# Tuning a minibinder against a tRNA-modifying enzyme

The target is tRNA(Phe) (4-demethylwyosine(37)-C(7)) aminocarboxypropyltransferase from Thermococci. The site is a broad surface of loops, strands and helices, where many lysines and arginines lie among nonpolar patches and some acidic residues.

Target sequence: MRSTRLIKPRIREILSRELPEELVEMLPKHWVQIGDVLILPLRQELEPYKHRIAEVYAQVIGVKTVLRKGRIGGEFRETNYEVLYGSDTVTVHVENGIRYKLDVAKVMFSPANVKERVRMAKVARPGELVVDMFAGIGHLSLPMAVHGKARVIAIEKSPYTFQFLVENIELNRVQDRMTAYNIDNRDFPGENIADRILMGYVVTTHEFIPKALSIAKDEAVIHYHNTVPERLMPEEPFRTFREIAREHGYEAEKLNELVIKRYAPGVWHVVVDVRVFKK

The starting design, a helical minibinder of 94 residues: EDEFDYFLDLLDFDPEDEEYLEKEFRNFLAEIEEGMDKGEDPERVFEKFIRRLRKRLGDKMSEDDFEDFRYLFRDIMDIYVFAIERERRREARR

Predicted structure:
């Protein structure tokens, strides 16, 4: 194991012999490590040296693969990365005793969401039925199955992401209480079955509230993620949720509200925990 | 993390360009809301914003990277328009 205090000096020691000083000053001071894969931001000025820089970071930090950070886009929220060093982008990341197998080049696994993933482990109750409408690789629902001992139905639309979700269910030994479906959650046939619902989508999540309510029991808790314009906070996103719930015969009570992170200037990712009950 | 900061890190803009983009985007959101009060089509406001961005930053990124920004900004515009339209409906009912 290497002290993180020594990583930057060691990288600088090696690369100062190979790069002009002005480029050494532009070397990344921050990075993201997921399992044994590193995500490294690189300035355009460093382009001629990108592979050698990545190799040095990999050697000093002790990872197998280094990726340049890519774009997030498309319906499945896949990321695009450039491989700077190594080749294998599949890793197992351990967090809070939970194993997350993922392809770092294809699936977002944000360090910014650690607190929410830990919180999900604590809010679920043994034996309650959770439906995860946007499961990903089990980002939020694996903690509920592993630590919360909840029963989980995990719905993931992307076939590629779904394969990792299934593997993660096995890796964490929760096959007895967690089941995955590779479908659009709008096609999920269960009605009036869920004690708890995860709505972990971030953009236009309000469109799924009617479906979430159809899945919910007469009383249920919904973890509702959405993006909110700053100037409409703190009333949104709960106010819109409550209006839509009332249109479908449910009352709504806000249990908790958390700001997860900035989504863009003036727009925030927020989660609200909502108790719903049929009138 | 957030998609905007993600793109900023990817393109590694200097601080002046990052500050420009931050301020210009907030101005764009204000323009959307102002235009909606006057009945202006949000799409027209968006296209003007995109033209300003291309003029200022277009030579600092590839066409593919610029189109990814365009896609991201359209998603954010749609979030904002939905929220503002819903607020205006509430106000009109009073």
């Amino acid at each position: 194991m290497r002290s993180t205090r020594l990583i930057k000096p060691r990288i600088r020691e090696i690369l100062s012999r190979e790069l002009p000083e002005e480029l050494v000053e532009m070397l990344p001071k921050h990075w993201v490590q997921i399992g044994d894969v590193l995500i490294l931001p690189l300035r355009q000025e460093l382009e001629p040296y990108k592979h050698r820089i990545a190799e040095v970071y990999a050697q000093v930090i002790g990872v197998k693969t280094v990726l340049r950070k890519g774009r997030i886009g498309g319906e499945f929220r896949e990321t695009n990365y450039e491989v700077l060093y190594g080749s294998d982008t599949v890793t197992v990341h351990v967090e809070n005793g939970i194993r997350y197998k993922l392809d770092v080049a294809k699936v977002m696994f944000s360090p910014a969401n650690v607190k929410e993933r830990v919180r999900m482990a604590k809010v679920a109750r043994p034996g309650e039925l959770v439906v995860d409408m946007f499961a990903g690789i089990g980002h939020l629902s694996l903690p509920m199955a592993v630590h919360g001992k909840a029963r989980v139905i995990a719905i993931e639309k992307s076939p590629y992401t779904f394969q990792f979700l299934v593997e993660n269910i096995e890796l964490n030994r929760v096959q007895d209480r967690m089941t995955a479906y590779n479908i659009d959650n709008r096609d999920f046939p269960g009605e009036n079955i869920a004690d708890r619902i995860l709505m972990g989508y971030v953009v236009t999540t309000h469109e799924f509230i009617p479906k979430a309510l159809s899945i919910a029991k007469d009383e249920a808790v919904i973890h509702y993620h959405n993006t909110v314009p700053e100037r409409l906070m703190p009333e949104e996103p709960f106010r819109t949720f409550r209006e839509i719930a009332r249109e479908h015969g449910y009352e709504a009570e806000k249990l908790n509200e958390l700001v997860i992170k900035r989504y863009a200037p003036g727009v925030w990712h927020v989660v609200v925990d909502v108790r719903v009950f049929k009138k | 993390e957030d998609e905007f900061d993600y793109f900023l890190d990817l393109l590694d803009f200097d601080p002046e360009d990052e500050e420009y983009l931050e301020k210009e985007f907030r101005n764009f959101l204000a323009e959307i809301e102002e235009g909606m009060d006057k009945g202006e089509d949000p799409e027209r406001v968006f296209e003007k914003f995109i033209r300003r961005l291309r003029k200022r930053l277009g030579d600092k990124m590839s066409e593919d990277d610029f189109e990814d920004f365009r896609y991201l900004f359209r998603d954010i515009m749609d979030i904002y328009v939905f929220a503002i339209e819903r607020e205006r409906r509430r106000e009109a009912r009073r």

All structures and binding effects here are model predictions, so experiments could tell a different story. Each variant is made from, and compared with, the best design so far, called the template. Substitutions are always in the binder.

## Helix 1 and the contacts along helices 2 and 4

Tyr6 to Asp, in helix 1, scores level with the starting design. The tyrosine lies against target Lys69 and Ile72 and hydrogen-bonds to target Tyr81, while the aspartate forms a salt bridge with that same lysine. The charge pair may roughly repay the loss of the ring. The template keeps Tyr6.

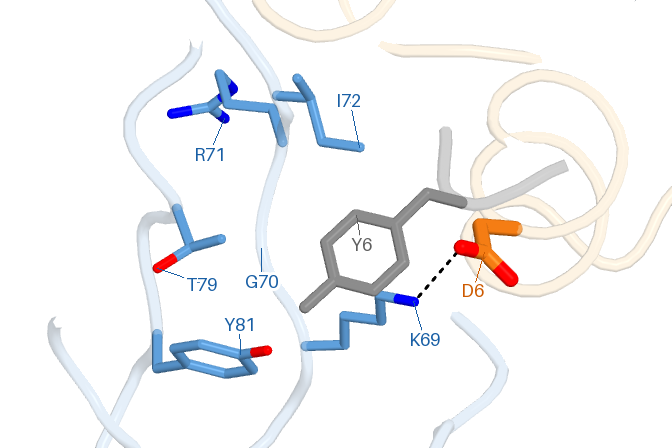
Tyr6 to Asp, with the old side chain gray, the new one orange, and target residues, including Lys69, Ile72 and Tyr81, blue. Each close-up shows one of several predicted models, with close polar atoms joined by dashes; the text goes by what most predictions agree on, which may be fewer bonds.

Tyr6 to Glu, together with Glu33 to Tyr in helix 2, is disfavored by the calculation. The binder cannot be placed reliably, so its new contacts are unknown. Tyrosine cannot reproduce the salt bridge from Glu33 to target Arg231, which is a plausible cost, but either substitution could be responsible.

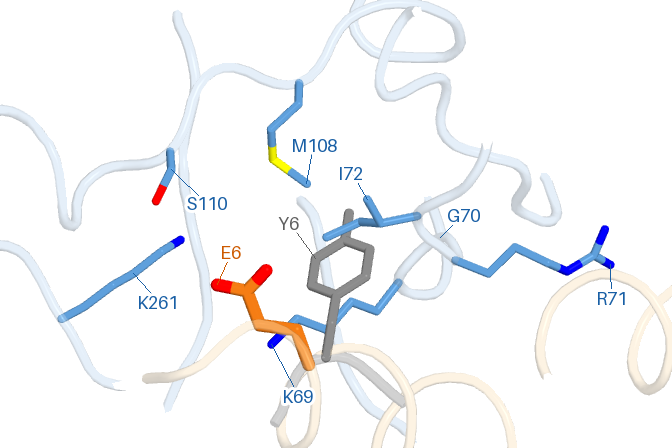
Tyr6 to Glu, shown with target Lys69, Ile72, Met108 and Lys261.

Combining Phe25 to Leu in helix 2 with Asp65 to Gly in helix 4 makes no real predicted difference. Leucine covers target Pro265 as phenylalanine does, and position 65 has no lasting contact either way. As the pose shifts, binder Leu72 and Ile79 reach target Tyr263 and Pro229 respectively, while binder Asp68 loses its salt bridge to target Arg71. These changes may cancel, and neither substitution is kept.

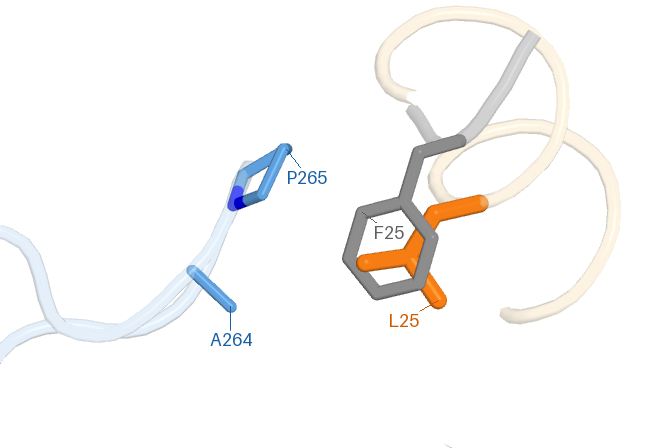
Phe25 to Leu beside target Ala264 and Pro265.

Arg90 to Lys, late in helix 4, is a predicted loss. The arginine pairs with target Glu236 and Glu243 and hydrogen-bonds to target Thr240, whereas the lysine variant yields no trustworthy pose. Since the charge is unchanged, the position probably depends on arginine's reach and its broad guanidinium group, which can serve several partners at once.

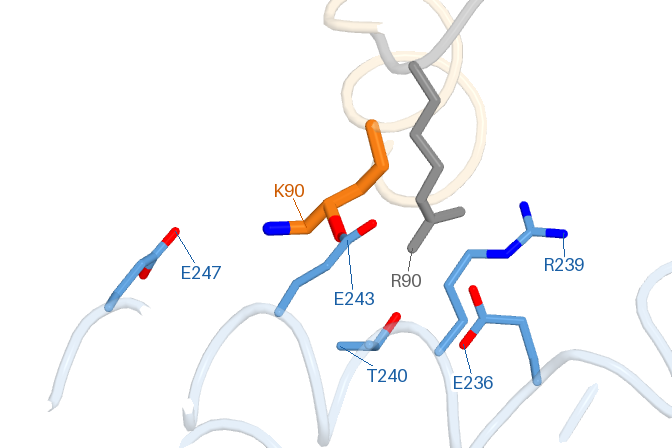
Arg90 to Lys with target Glu236, Arg239, Thr240 and Glu243.

## The N-terminal loop and its distant companions

Glu1 to Gln in the N-terminal loop, with Tyr80 to Ser in helix 4, scores below the template. Position 1 only grazes the target in either form. Tyr80 rests on target Pro229, which the small serine hardly reaches. Aromatic rings stack well on proline, so losing that fit may outweigh the contacts gained elsewhere, though the pair leaves the cause open.

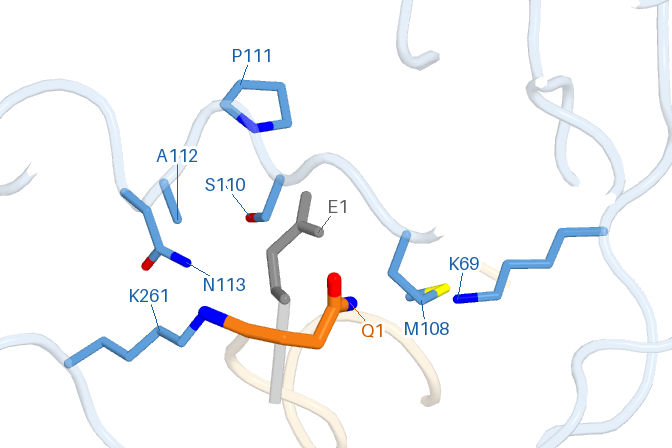
Glu1 to Gln near target Ser110, Pro111, Ala112 and Lys261.

Glu3 to Ala in the same loop, with Phe82 to Arg in helix 4, is favored and becomes the template. Alanine gives up the glutamate's hydrogen bond to target Tyr263 and only brushes target Ile72. Arg82 trades the phenylalanine's packing on target His206 and Thr240 for a salt bridge to target Glu207. Binder Tyr6 and Tyr71 also gain hydrogen bonds to the target backbone, so the benefit has several possible sources.

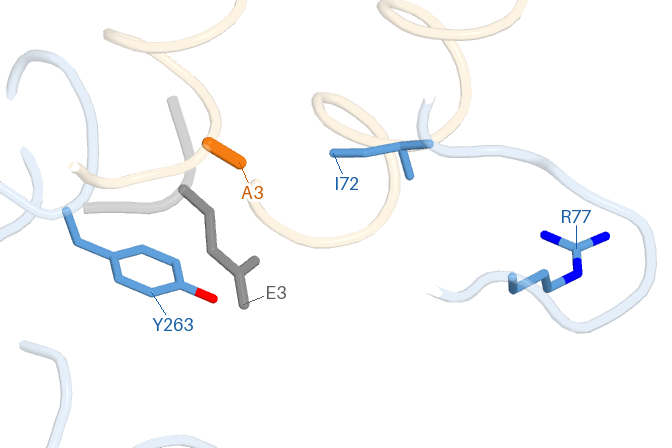
Glu3 to Ala with target Ile72, Arg77 and Tyr263.

Glu1 to Ala plus Glu33 to Lys is expected to hurt. Position 1 has only glancing contacts to lose. Lys33 still lies against target Arg231, but a salt bridge has become a meeting of positive charges. That repulsion is the likelier cause, even though binder Glu87 now pairs with the arginine.

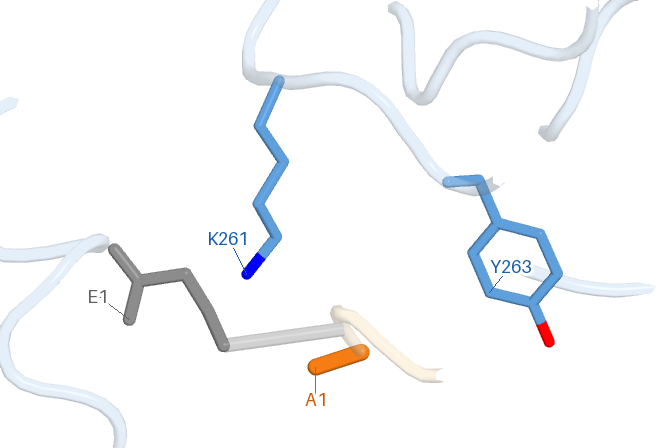
Glu1 to Ala near target Lys261 and Tyr263, with the old binder laid onto the new pose.

## Helix 4 and the neighborhood of target Arg231

Asp64 to Gly and Tyr71 to Asp, both in helix 4, give a predicted gain and are carried forward. Position 64 skims target Arg71 before and after. Tyr71 sits against target Ile72 and Arg77 and bonds to the latter's backbone, while Asp71 finds no steady partner. Binder Asp65 also loses a salt bridge to target Arg71. The contacts do not explain this improvement.

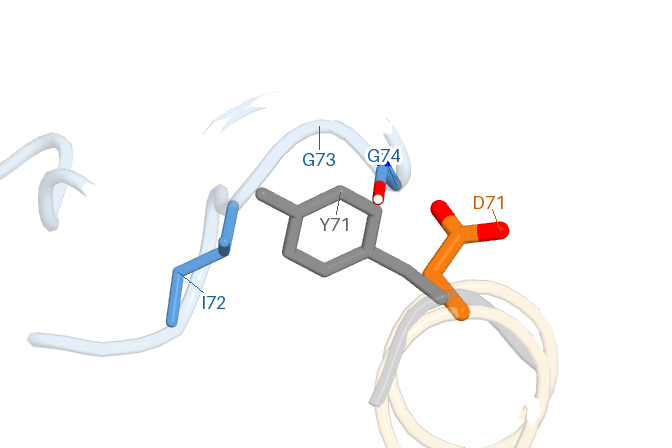
Tyr71 to Asp near target Ile72, Gly73 and Gly74, with the old binder laid onto the new pose.

Glu33 to Gln, alone in helix 2, scores far below the template. Glutamine is nearly the same shape, stays against target Arg231 and hydrogen-bonds to it, but cannot form the salt bridge. This points to the negative charge itself as important, which also fits the losses in the variants carrying tyrosine or lysine here.

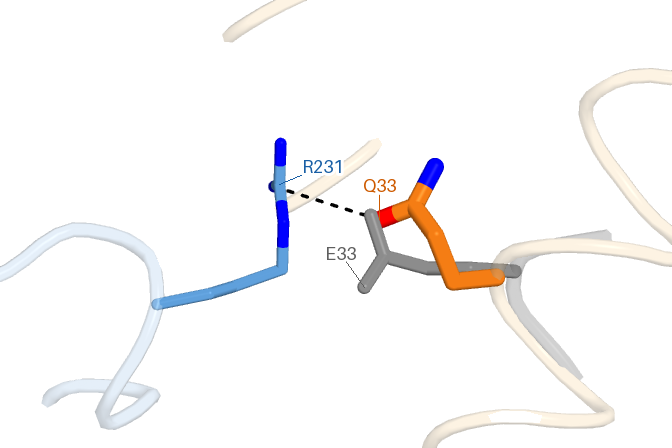
Glu33 to Gln facing target Arg231.

Asp75 to Glu with Arg86 to Gln, both in helix 4, is disfavored. Asp75 has no stable contact, and the longer glutamate only just reaches target Tyr263. Arg86 leans on and hydrogen-bonds to target His206, which glutamine merely brushes. A defined interaction appears to have been exchanged for marginal ones.

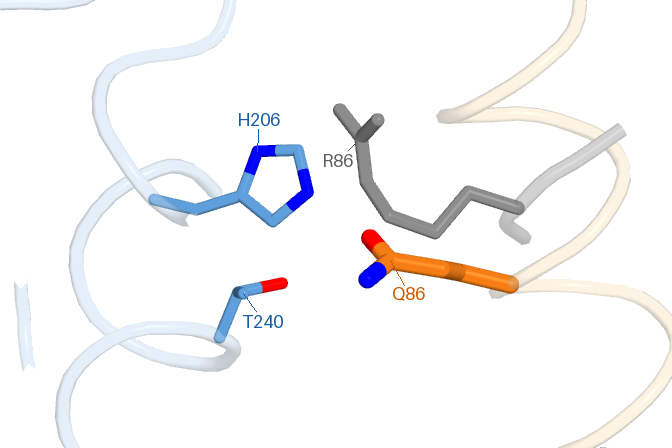
Arg86 to Gln beside target His206 and Thr240.

Ile76 to Ala, midway along helix 4, is expected to help and joins the template. Isoleucine contacts target Ala264, whereas alanine sits against target Tyr263, and binder Ile79 regains a contact with target Thr227. Trimming a bulky, branched side chain may let the helix settle better, and alanine is also a good helix former.

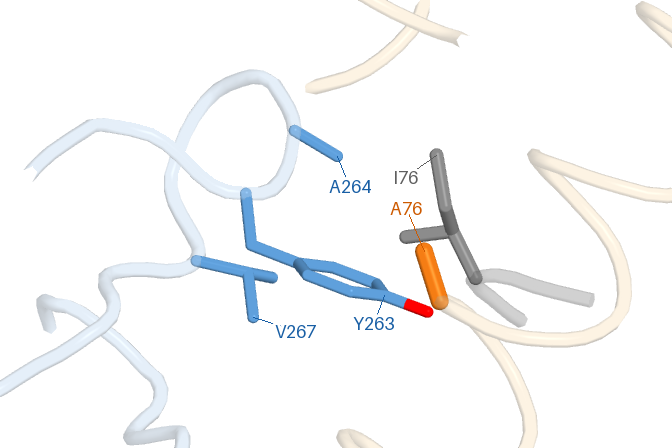
Ile76 to Ala among target Tyr263, Ala264 and Val267.

Asp65 to Tyr, early in helix 4, is neutral in the calculation and is not adopted. The aspartate scarcely meets target Leu42, while the ring lies against target Arg68. Binder Phe4 and Asp5 gain polar contacts, but binder Tyr6 and Leu10 lose packing on target Pro41 and Arg43 respectively, suggesting an even exchange.

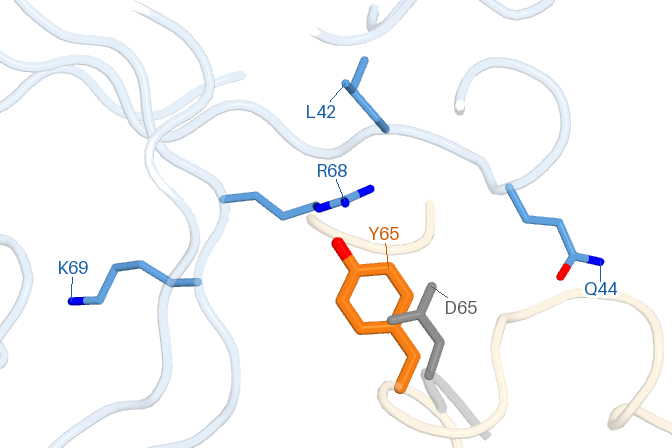
Asp65 to Tyr with target Leu42, Gln44, Arg68 and Lys69.

For Arg86 to Glu, farther along that helix, the prediction is a loss. In this template the arginine only grazes target His206, Thr240 and Ile244, and glutamate holds no contact. Direct interactions explain little, although binder Arg26 also leaves target Pro265. As the Gln86 variant fares worse too, positive charge may be useful here, perhaps through longer-range attraction to the target's glutamates.

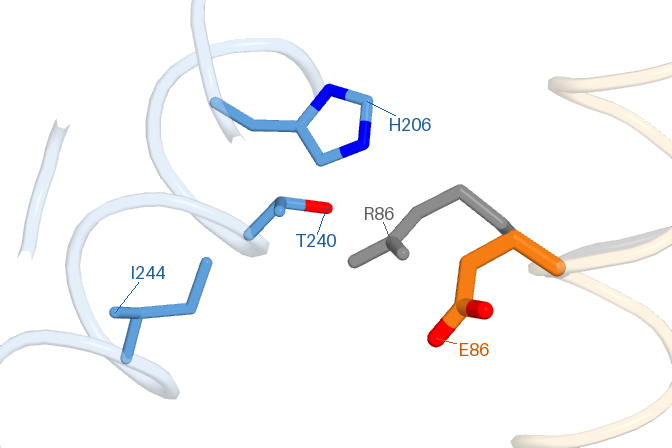
Arg86 to Glu near target His206, Thr240 and Ile244.

## Helix 1 and the start of helix 4

Asp9 to Tyr in helix 1, with Ser62 to Tyr in the loop before helix 4, scores about the same as the template. Position 9 moves from target Pro41 to target His30, Trp31 and Val32, bonding to the tryptophan's backbone. Tyr62 keeps the serine's contact with target Gln44, adds target Arg68 and hydrogen-bonds to target Glu47. Binder Tyr6 and Leu10 lose some packing, which may offset the added surface. Neither tyrosine is kept.

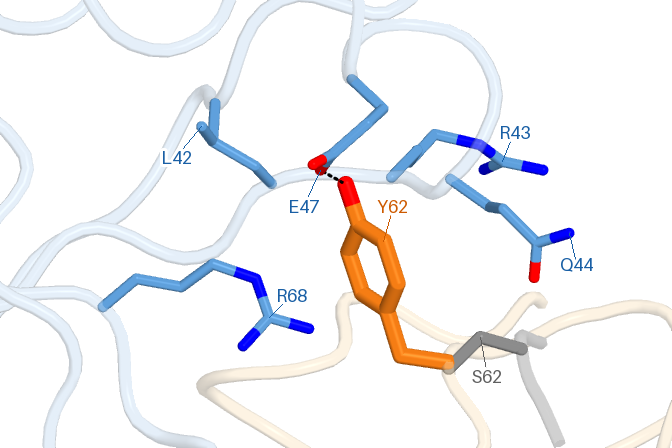
Ser62 to Tyr with target Gln44, Glu47 and Arg68.

Pairing Asp9 to Tyr with Glu22 to Gly in helix 2 is expected to hurt. Tyr9 makes much the same contacts as in the previous variant. Glycine, however, loses the glutamate's salt bridge to target Arg262 and most of its contact with target Pro265, and may loosen the helix. That makes position 22 the more likely cause.

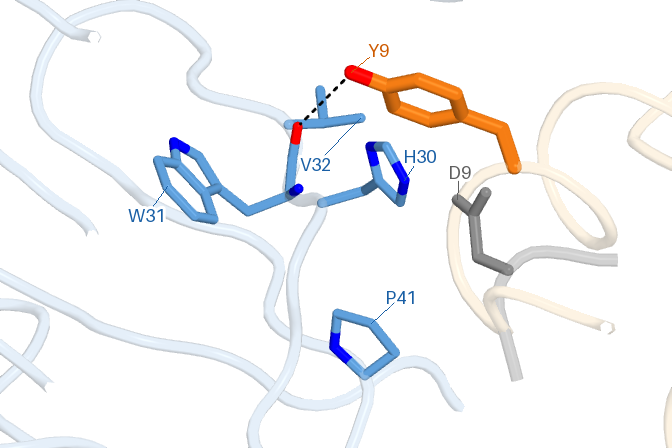
Asp9 to Tyr beside target His30, Trp31, Val32 and Pro41.

Asp65 to Gln and Asp68 to Glu, both in helix 4, score above the template and are retained. Gln65 replaces a faint touch on target Leu42 with a hydrogen bond to the backbone of target Lys69. Asp68 contacts target Arg71 and bonds to its backbone; Glu68 stays against it, forms a salt bridge with target Lys69, and hydrogen-bonds to target Asn80 and the backbone of target Gly70. The extra length plausibly helps, but the whole pose also shifts, taking binder Asp2 from target Lys261 to Lys69 and moving binder Tyr6 off the latter.

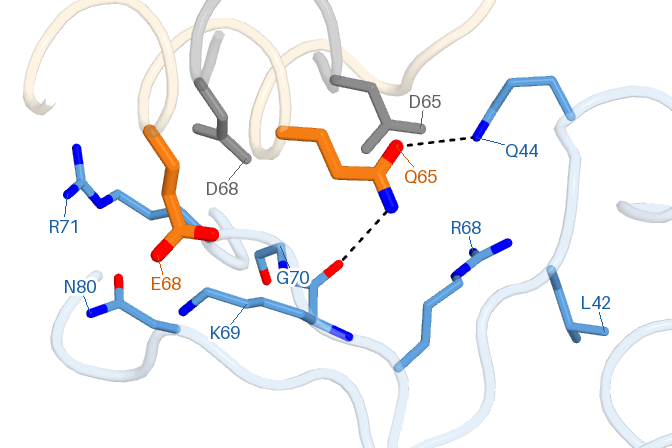
Asp68 to Glu and Asp65 to Gln along target Lys69, Gly70, Arg71 and Asn80.

Tyr6 to Asp in helix 1, now with Glu67 to Gly in helix 4, is a predicted gain, and both are kept. Here Tyr6 rests on target Met108 and Pro111. Aspartate keeps the methionine contact, hydrogen-bonds to target Ser110 and pairs with target Lys261, while binder Asp5 gains backbone hydrogen bonding with target Arg262. Position 67 only skims target Arg71 either way. The new surroundings may explain why Asp6, neutral at first, now belongs to a favored variant, although Gly67 could contribute.

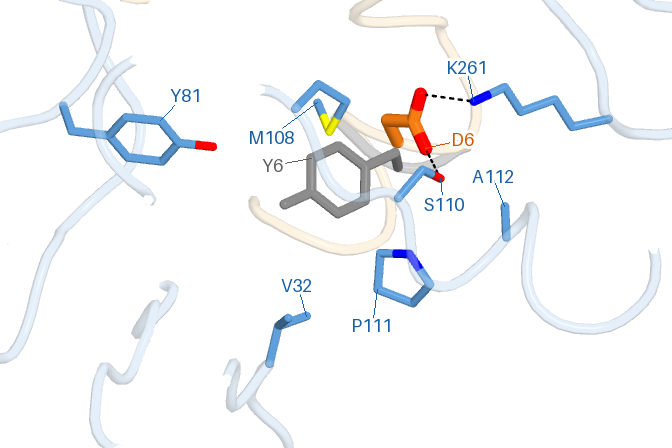
Tyr6 to Asp with target Met108, Ser110, Pro111 and Lys261.

## The interface as a whole

That last variant is the best overall. It scores far above the starting design, and its interface is predicted with confidence.

Final sequence: EDAFDDFLDLLDFDPEDEEYLEKEFRNFLAEIEEGMDKGEDPERVFEKFIRRLRKRLGDKMSEGQFGEFRDLFRDAMDIYVRAIERERRREARR

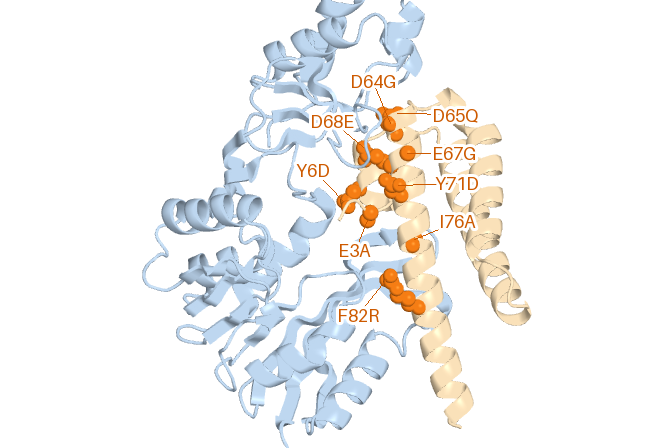
The final complex, with the target pale blue, the binder pale orange, and side chains that differ from the start as orange spheres.

The predictions favor a binder that meets this target's basic residues with well-placed acids. The clearest case is binder Glu33 against target Arg231, where even an amide is a large predicted loss. Binder Asp5, Glu18 and Glu22 pair with target Arg262, binder Asp6 with target Lys261, and binder Asp2 and Glu68 with target Lys69. At target Glu236 and Glu243 the polarity reverses, and the calculation prefers arginine to lysine at binder position 90.

The modelled nonpolar contacts come largely from binder Phe4 and Phe25 on target Ala264 and Pro265, binder Leu72, Ala76 and Ile79 on target Tyr263, and binder Tyr80 and Ala83 on target Pro229. A small side chain is favored at 76, and leucine appears tolerated at 25.

The predictions argue against removing the acid at binder position 33 or replacing the arginines at 86 and 90 and, less directly, against shrinking Glu22 or Tyr80. The extra tyrosines tried at 9, 62 and 65 bring no expected benefit, so matching charge and reach to the current pose looks more useful than adding bulk.